# Side-chain choices for a minibinder against an Oligella sigma factor

A protein surface that mixes aromatic rings, aliphatic side chains, charges and exposed backbone poses a chemical problem: a partner must cover the oily parts while compensating any polar group it pulls away from water. Here that surface belongs to a sigma-70 family RNA polymerase sigma factor from Oligella, and the partner is a helical minibinder of 92 residues. All structures and effects on binding described here come from computation rather than experiment.

Target sequence, possibly a single domain of the protein: MSYINARLEQWAEYVTKQNLVAIGSRRLRCGGMKLYRQEVEAERLTWVKRTHRAVLSLEPELRDVVQLRYLFAWKLQAICEYYGVVESTVSRRLEKARYLIADYFEEERAEV

Starting binder: MTYEDKKNVFYKLLRMPATFEGLKESIELIQQLKIDDERLKELLEEAKNEDDKEKMAEIIDKMMEEVKDSSDMLKNLALFVIARFNDIILMQ

Each variant makes one replacement in the baseline, meaning the best binder design so far, and is compared with it.

## 1. L14->V

Does L14->V weaken binding?

Yes, it is predicted to. In the binder's first helix, L14 rests against target L68 and F72, whereas the valine variant cannot be placed reliably on the target. Valine is shorter and less suited to a helix, so it may fail to reach this nonpolar patch. The baseline keeps leucine.

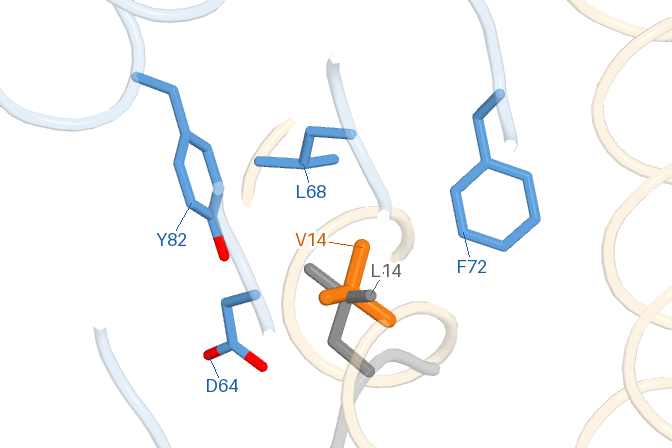
L14->V is laid onto the earlier design's pose near target D64, L68, F72 and Y82, with the old side chain gray, the new one orange and target residues blue. Each close-up shows one of several predicted models, with close polar atoms joined by dashes; the text counts only contacts that most of the models share.

## 2. Y11->K

Would Y11->K be a step backward for this binder?

No, it is a predicted step forward. Both side chains lie against target Y82 from helix 1, so the contacts do not explain the gain. Lysine's methylene chain can cover a ring while its charged tip stays in water, which may be why it fits here. K11 joins the baseline.

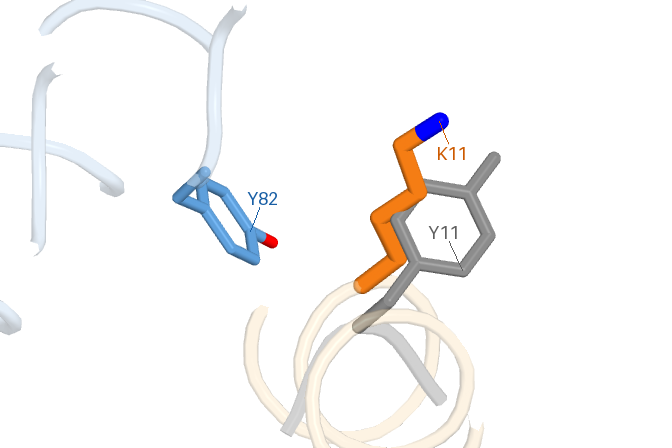
Y11->K is shown beside target Y82.

## 3. R15->V

Should R15->V take priority when choosing binders to make?

No, predicted binding falls sharply. R15, in helix 1 of the binder, forms a salt bridge with target D64, and with valine no dependable binding arrangement emerges. A short, uncharged side chain cannot pair with the carboxylate, which probably contributes to the loss. Arginine stays.

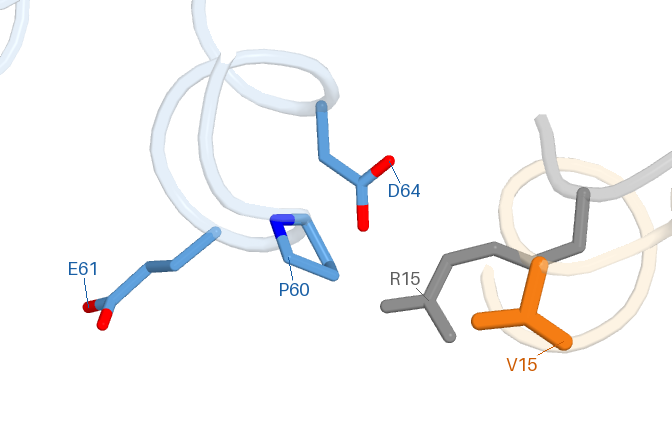
R15->V appears with target P60, E61 and D64.

## 4. N86->E

Is the N86->E variant a stronger binder than the baseline?

No, it is predicted to be far weaker. From helix 5, binder N86 hydrogen-bonds to the backbone of target V15 and Q18 and nestles against V15 and L20. How the glutamate variant would sit is uncertain. Asparagine's amide can donate hydrogen bonds and a carboxylate cannot, so the longer, charged replacement is probably a poor match for this backbone. N86 is retained.

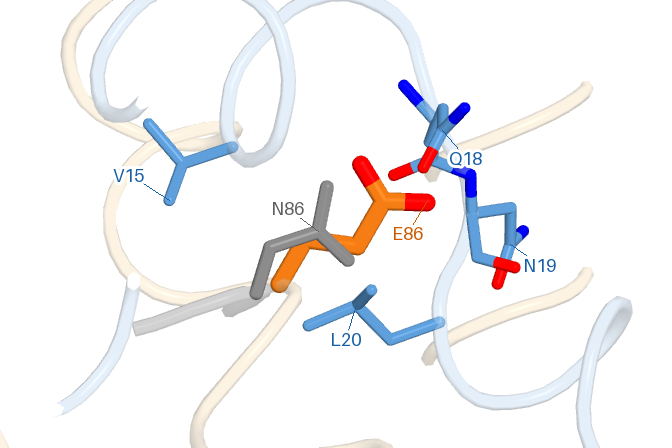
N86->E is overlaid on the earlier design's pose, with target V15, Q18, N19 and L20.

## 5. K6->F

Does K6->F weaken binding?

No, it greatly strengthens predicted binding. Lysine and phenylalanine both meet target W74 from helix 1, but a flat, nonpolar ring plausibly covers the indole better.

Contacts also appear elsewhere: binder F10 reaches target L68, the backbone of binder L14 hydrogen-bonds to target Q67, and binder D87 hydrogen-bonds to target H52. Part of the benefit may therefore come from better seating of the whole interface. F6 is carried forward with K11.

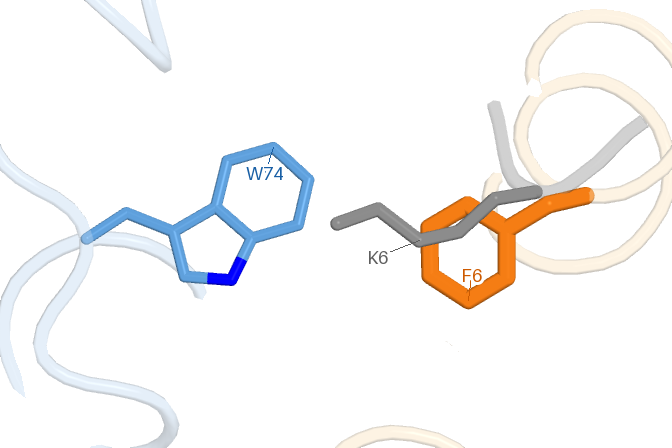
K6->F is shown next to target W74.

## 6. R84->L

Would R84->L set this binder back?

Yes, modelled binding worsens. Binder R84 in helix 5 hydrogen-bonds to target Q67, while leucine finds no lasting partner. Binder L14 also loses its contacts with target D64 and Q67, including its backbone hydrogen bond. A new contact between binder N76 and target F72 apparently cannot offset the disruption around Q67. The baseline keeps R84.

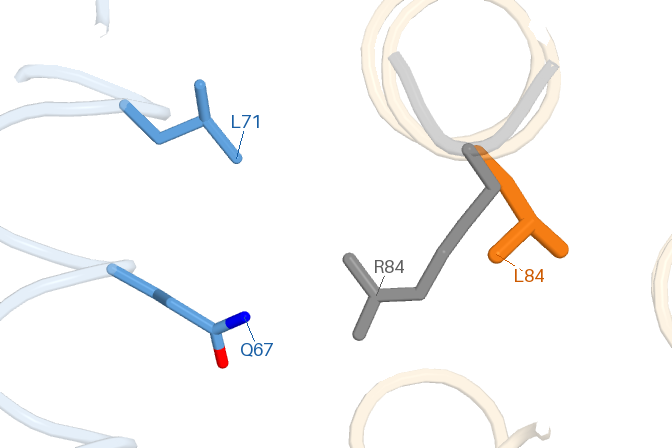
R84->L appears with target Q67 and L71.

## 7. L14->S

Does L14->S deserve priority among binders to make?

No, expected binding drops steeply. In this baseline, binder L14 lies against target D64, Q67, L68 and F72, with its backbone bonded to Q67. Serine trades all this for a hydrogen bond to target D64 and another from its backbone to target R63.

Its neighbours shift too: binder F10 leaves target W74, and binder K11 leaves target Y82. Binder R15 gains a salt bridge to target E61 and binder N76 meets target F72, without rescuing the variant. Together with the valine result, this suggests that the position needs leucine's nonpolar reach. L14 remains.

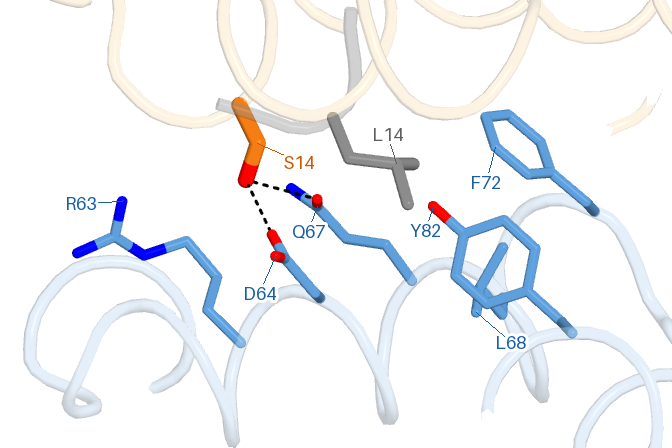
L14->S is shown among target R63, D64, Q67, L68, F72 and Y82.

## 8. E54->S

Does the E54->S variant bind more strongly than the baseline?

No, the two are predicted to be about equivalent. E54, in the binder's fourth helix, only grazes target V21, and serine makes no persistent contact. There seems to be little to lose at this edge of the interface, and the replacement is not adopted.

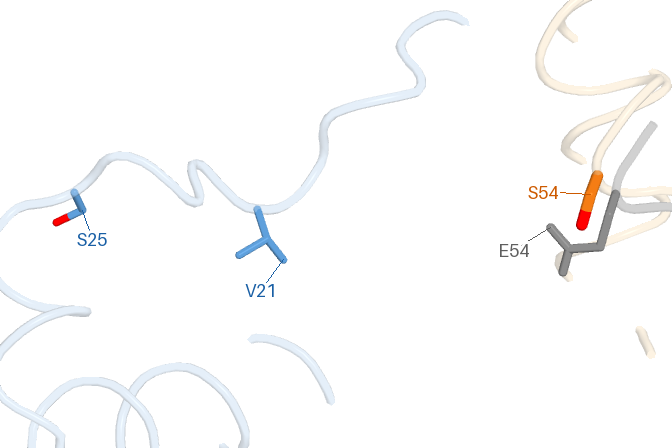
E54->S appears with target V21 and S25.

## 9. I82->K

Does I82->K weaken binding?

No, computed binding strengthens. Binder I82 in helix 5 only brushes target V15 and T16. Lysine runs alongside target T16 and K17 and hydrogen-bonds to the backbone of T16, although binder D61 loses its hydrogen bond to target N19. A flexible chain ending in a donor seems to suit this exposed backbone better than a branched hydrocarbon. K82 enters the baseline beside F6 and K11.

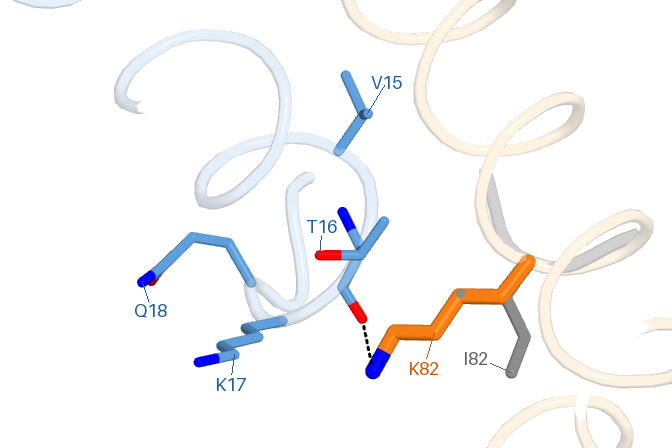
I82->K is shown with target V15, T16, K17 and Q18.

## 10. A18->Y

Would A18->Y be a step backward?

No, in the prediction it is more like standing still. Binder A18 sits in a loop with no regular hold on the target. Tyrosine reaches target H52 and L56 and hydrogen-bonds to Q67. Binder D87 also gains a hydrogen bond to target W11 and binder L90 meets target L20, but binder K82 loses its bond to the target T16 backbone. Gains and costs may cancel, so extra contacts need not mean improvement. Alanine stays.

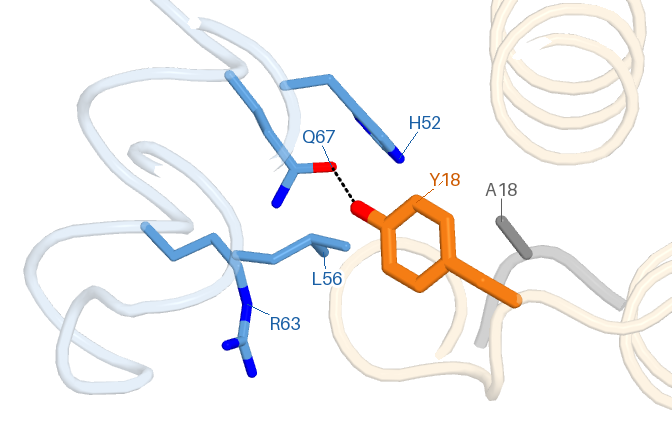
A18->Y appears with target H52, L56, R63 and Q67.

## 11. F6->Y

Should F6->Y move up the list of binders to make?

No, it moves down, because predicted binding falls. Binder F6 sits against target W74, but tyrosine only skims that ring, and binder N76 loses its hydrogen bond to W74. The added hydroxyl may demand room or water that shifts the ring away. Being aromatic is apparently not enough here, and F6 is kept.

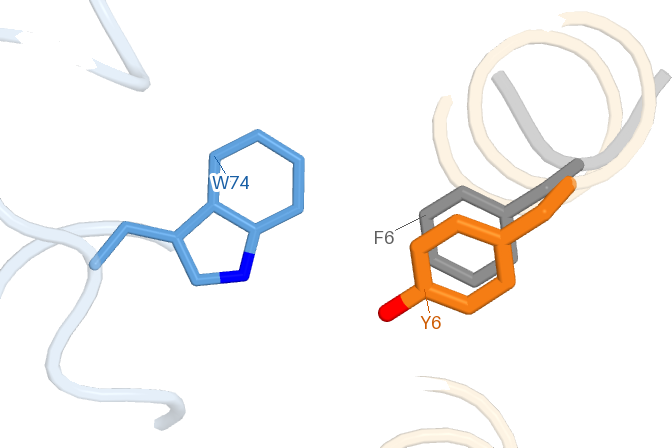
F6->Y is shown beside target W74.

## 12. A83->W

Is the A83->W variant a stronger binder than the baseline?

No, it is modelled as weaker. Binder A83 in helix 5 touches target L71. Tryptophan keeps that contact and adds target V15 and Q67, while binder L90 picks up target L20. However, binder L14 loses its contacts with target D64 and Q67, backbone hydrogen bond included. The large indole may wedge helix 1 away from its preferred position. A83 is retained.

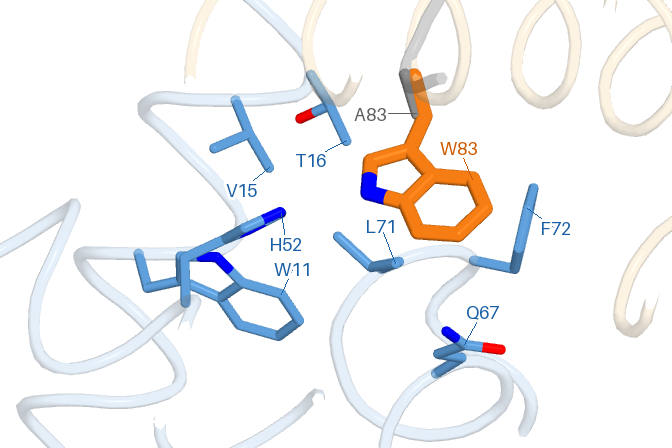
A83->W appears among target W11, V15, T16, H52, Q67, L71 and F72.

## 13. F80->Y

Does F80->Y weaken binding?

No, predicted binding looks essentially unaffected. Either ring leans on target F72 from helix 5. The hydroxyl that is costly at binder position 6 is tolerated here, perhaps because it can stay in water. With no clear gain, the baseline keeps F80.

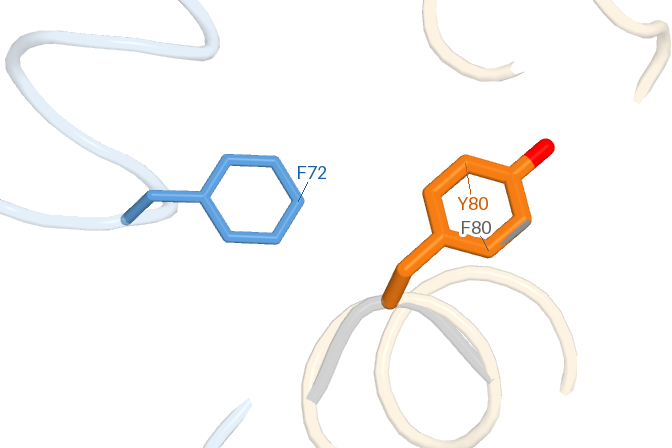
F80->Y is shown next to target F72.

## 14. R15->K

Would R15->K move this binder backward?

Yes, computed binding worsens. Lysine preserves the salt bridge to target D64 but lacks arginine's close fit against target P60 and D64. Hydrogen bonds from binder K82 to the target T16 backbone and from binder D87 to target H52 also disappear. Arginine's length and broad guanidinium group seem to matter in addition to its charge, and it stays.

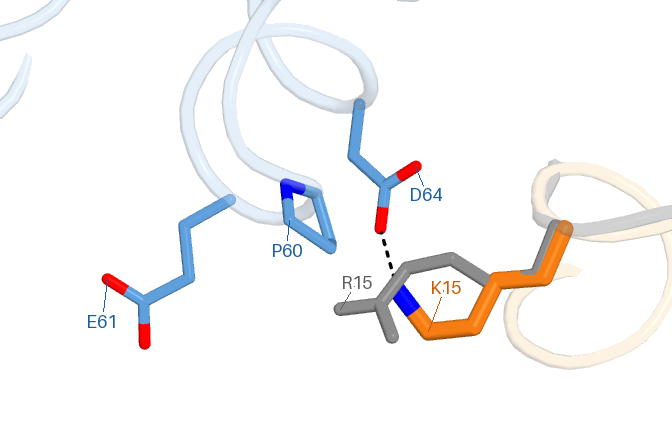
R15->K appears with target P60, E61 and D64.

## 15. L90->I

Is there reason to prioritize L90->I?

No particular reason, as expected binding is about unchanged. Near the end of helix 5, binder L90 contacts target V48, K49 and H52. Isoleucine keeps K49 and exchanges the others for target Y14, L20 and L45, while binder D61 regains its hydrogen bond to target N19. This patch appears broad enough for either aliphatic shape. The baseline retains leucine.

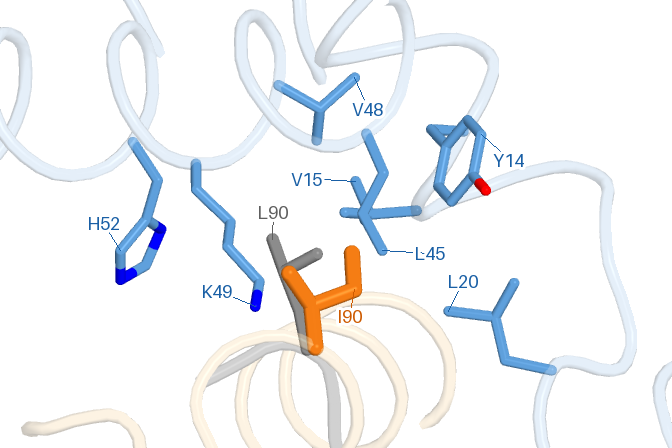
L90->I is shown among target Y14, V15, L20, L45, V48, K49 and H52.

## 16. R15->E

Does the R15->E variant bind more tightly than the baseline?

No, it is predicted to bind more weakly. Glutamate gives up the salt bridge to target D64 for one to target R63, placing its negative charge near that of D64. Hydrogen bonds between the binder L14 backbone and target Q67, and between binder K82 and the target T16 backbone, are lost.

Repulsion probably contributes. Still, glutamate and lysine each find a charged partner, which may explain why they cost less than valine, although valine is compared with an earlier baseline. R15 remains.

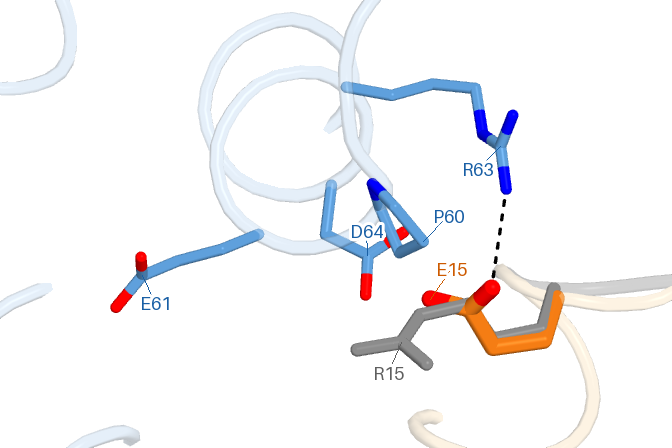
R15->E appears with target P60, E61, R63 and D64.

## 17. E54->G

Does E54->G weaken binding?

No, modelled binding is much the same. In this baseline, binder E54 rests on target V21, which glycine hardly reaches. As with serine, the result suggests that this side chain contributes little to the interface. The replacement is not carried forward.

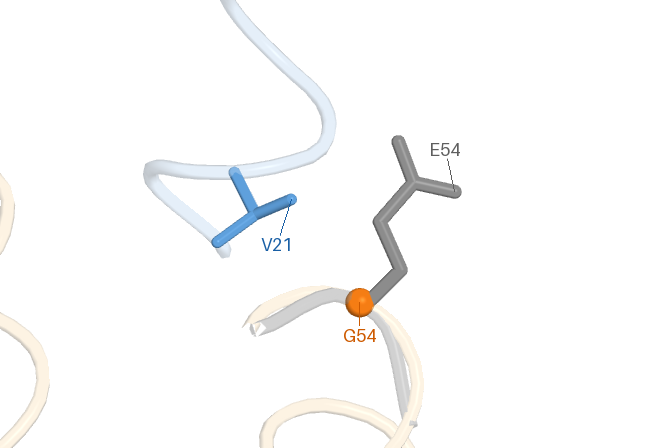
E54->G is shown beside target V21.

## The best design

The best design overall combines K6->F, Y11->K and I82->K. It is predicted to bind far better than the starting binder, and its interface is modelled with confidence.

Final sequence: MTYEDFKNVFKKLLRMPATFEGLKESIELIQQLKIDDERLKELLEEAKNEDDKEKMAEIIDKMMEEVKDSSDMLKNLALFVKARFNDIILMQ

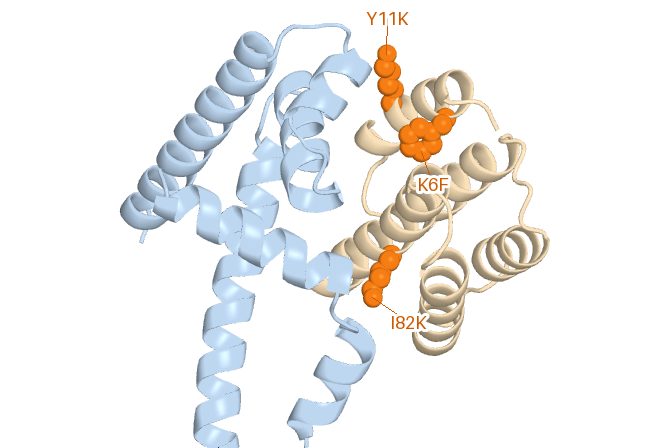
The whole final complex shows the target in pale blue and the binder in pale orange, with side chains that differ from the start as orange spheres.

## What this target wants from a binder

The predictions favor an interface carried by binder helices 1 and 5. On helix 1, they favor phenylalanine at position 6 against target W74, and leucine at 14 against target L68 and F72, a patch that binder F10 also covers. Lysine is preferred to tyrosine at 11, beside target Y82. Arginine at 15 supplies both charge and shape for target D64.

On helix 5, the predictions favor hydrogen-bond donors: binder K82 and N86 for the target backbone from V15 to Q18, and binder R84 for target Q67. Binder position 83 does better small. There is more freedom at 80, which accepts phenylalanine or tyrosine, and at 90, which accepts leucine or isoleucine. The replacements tried at binder positions 18 and 54 make little difference.

The predictions argue against shortening binder L14, replacing R15 even with lysine, adding a hydroxyl to F6, crowding position 83 with tryptophan, or removing the donors at 84 and 86. They also suggest weighing any new contact against what it displaces elsewhere, especially around target Q67.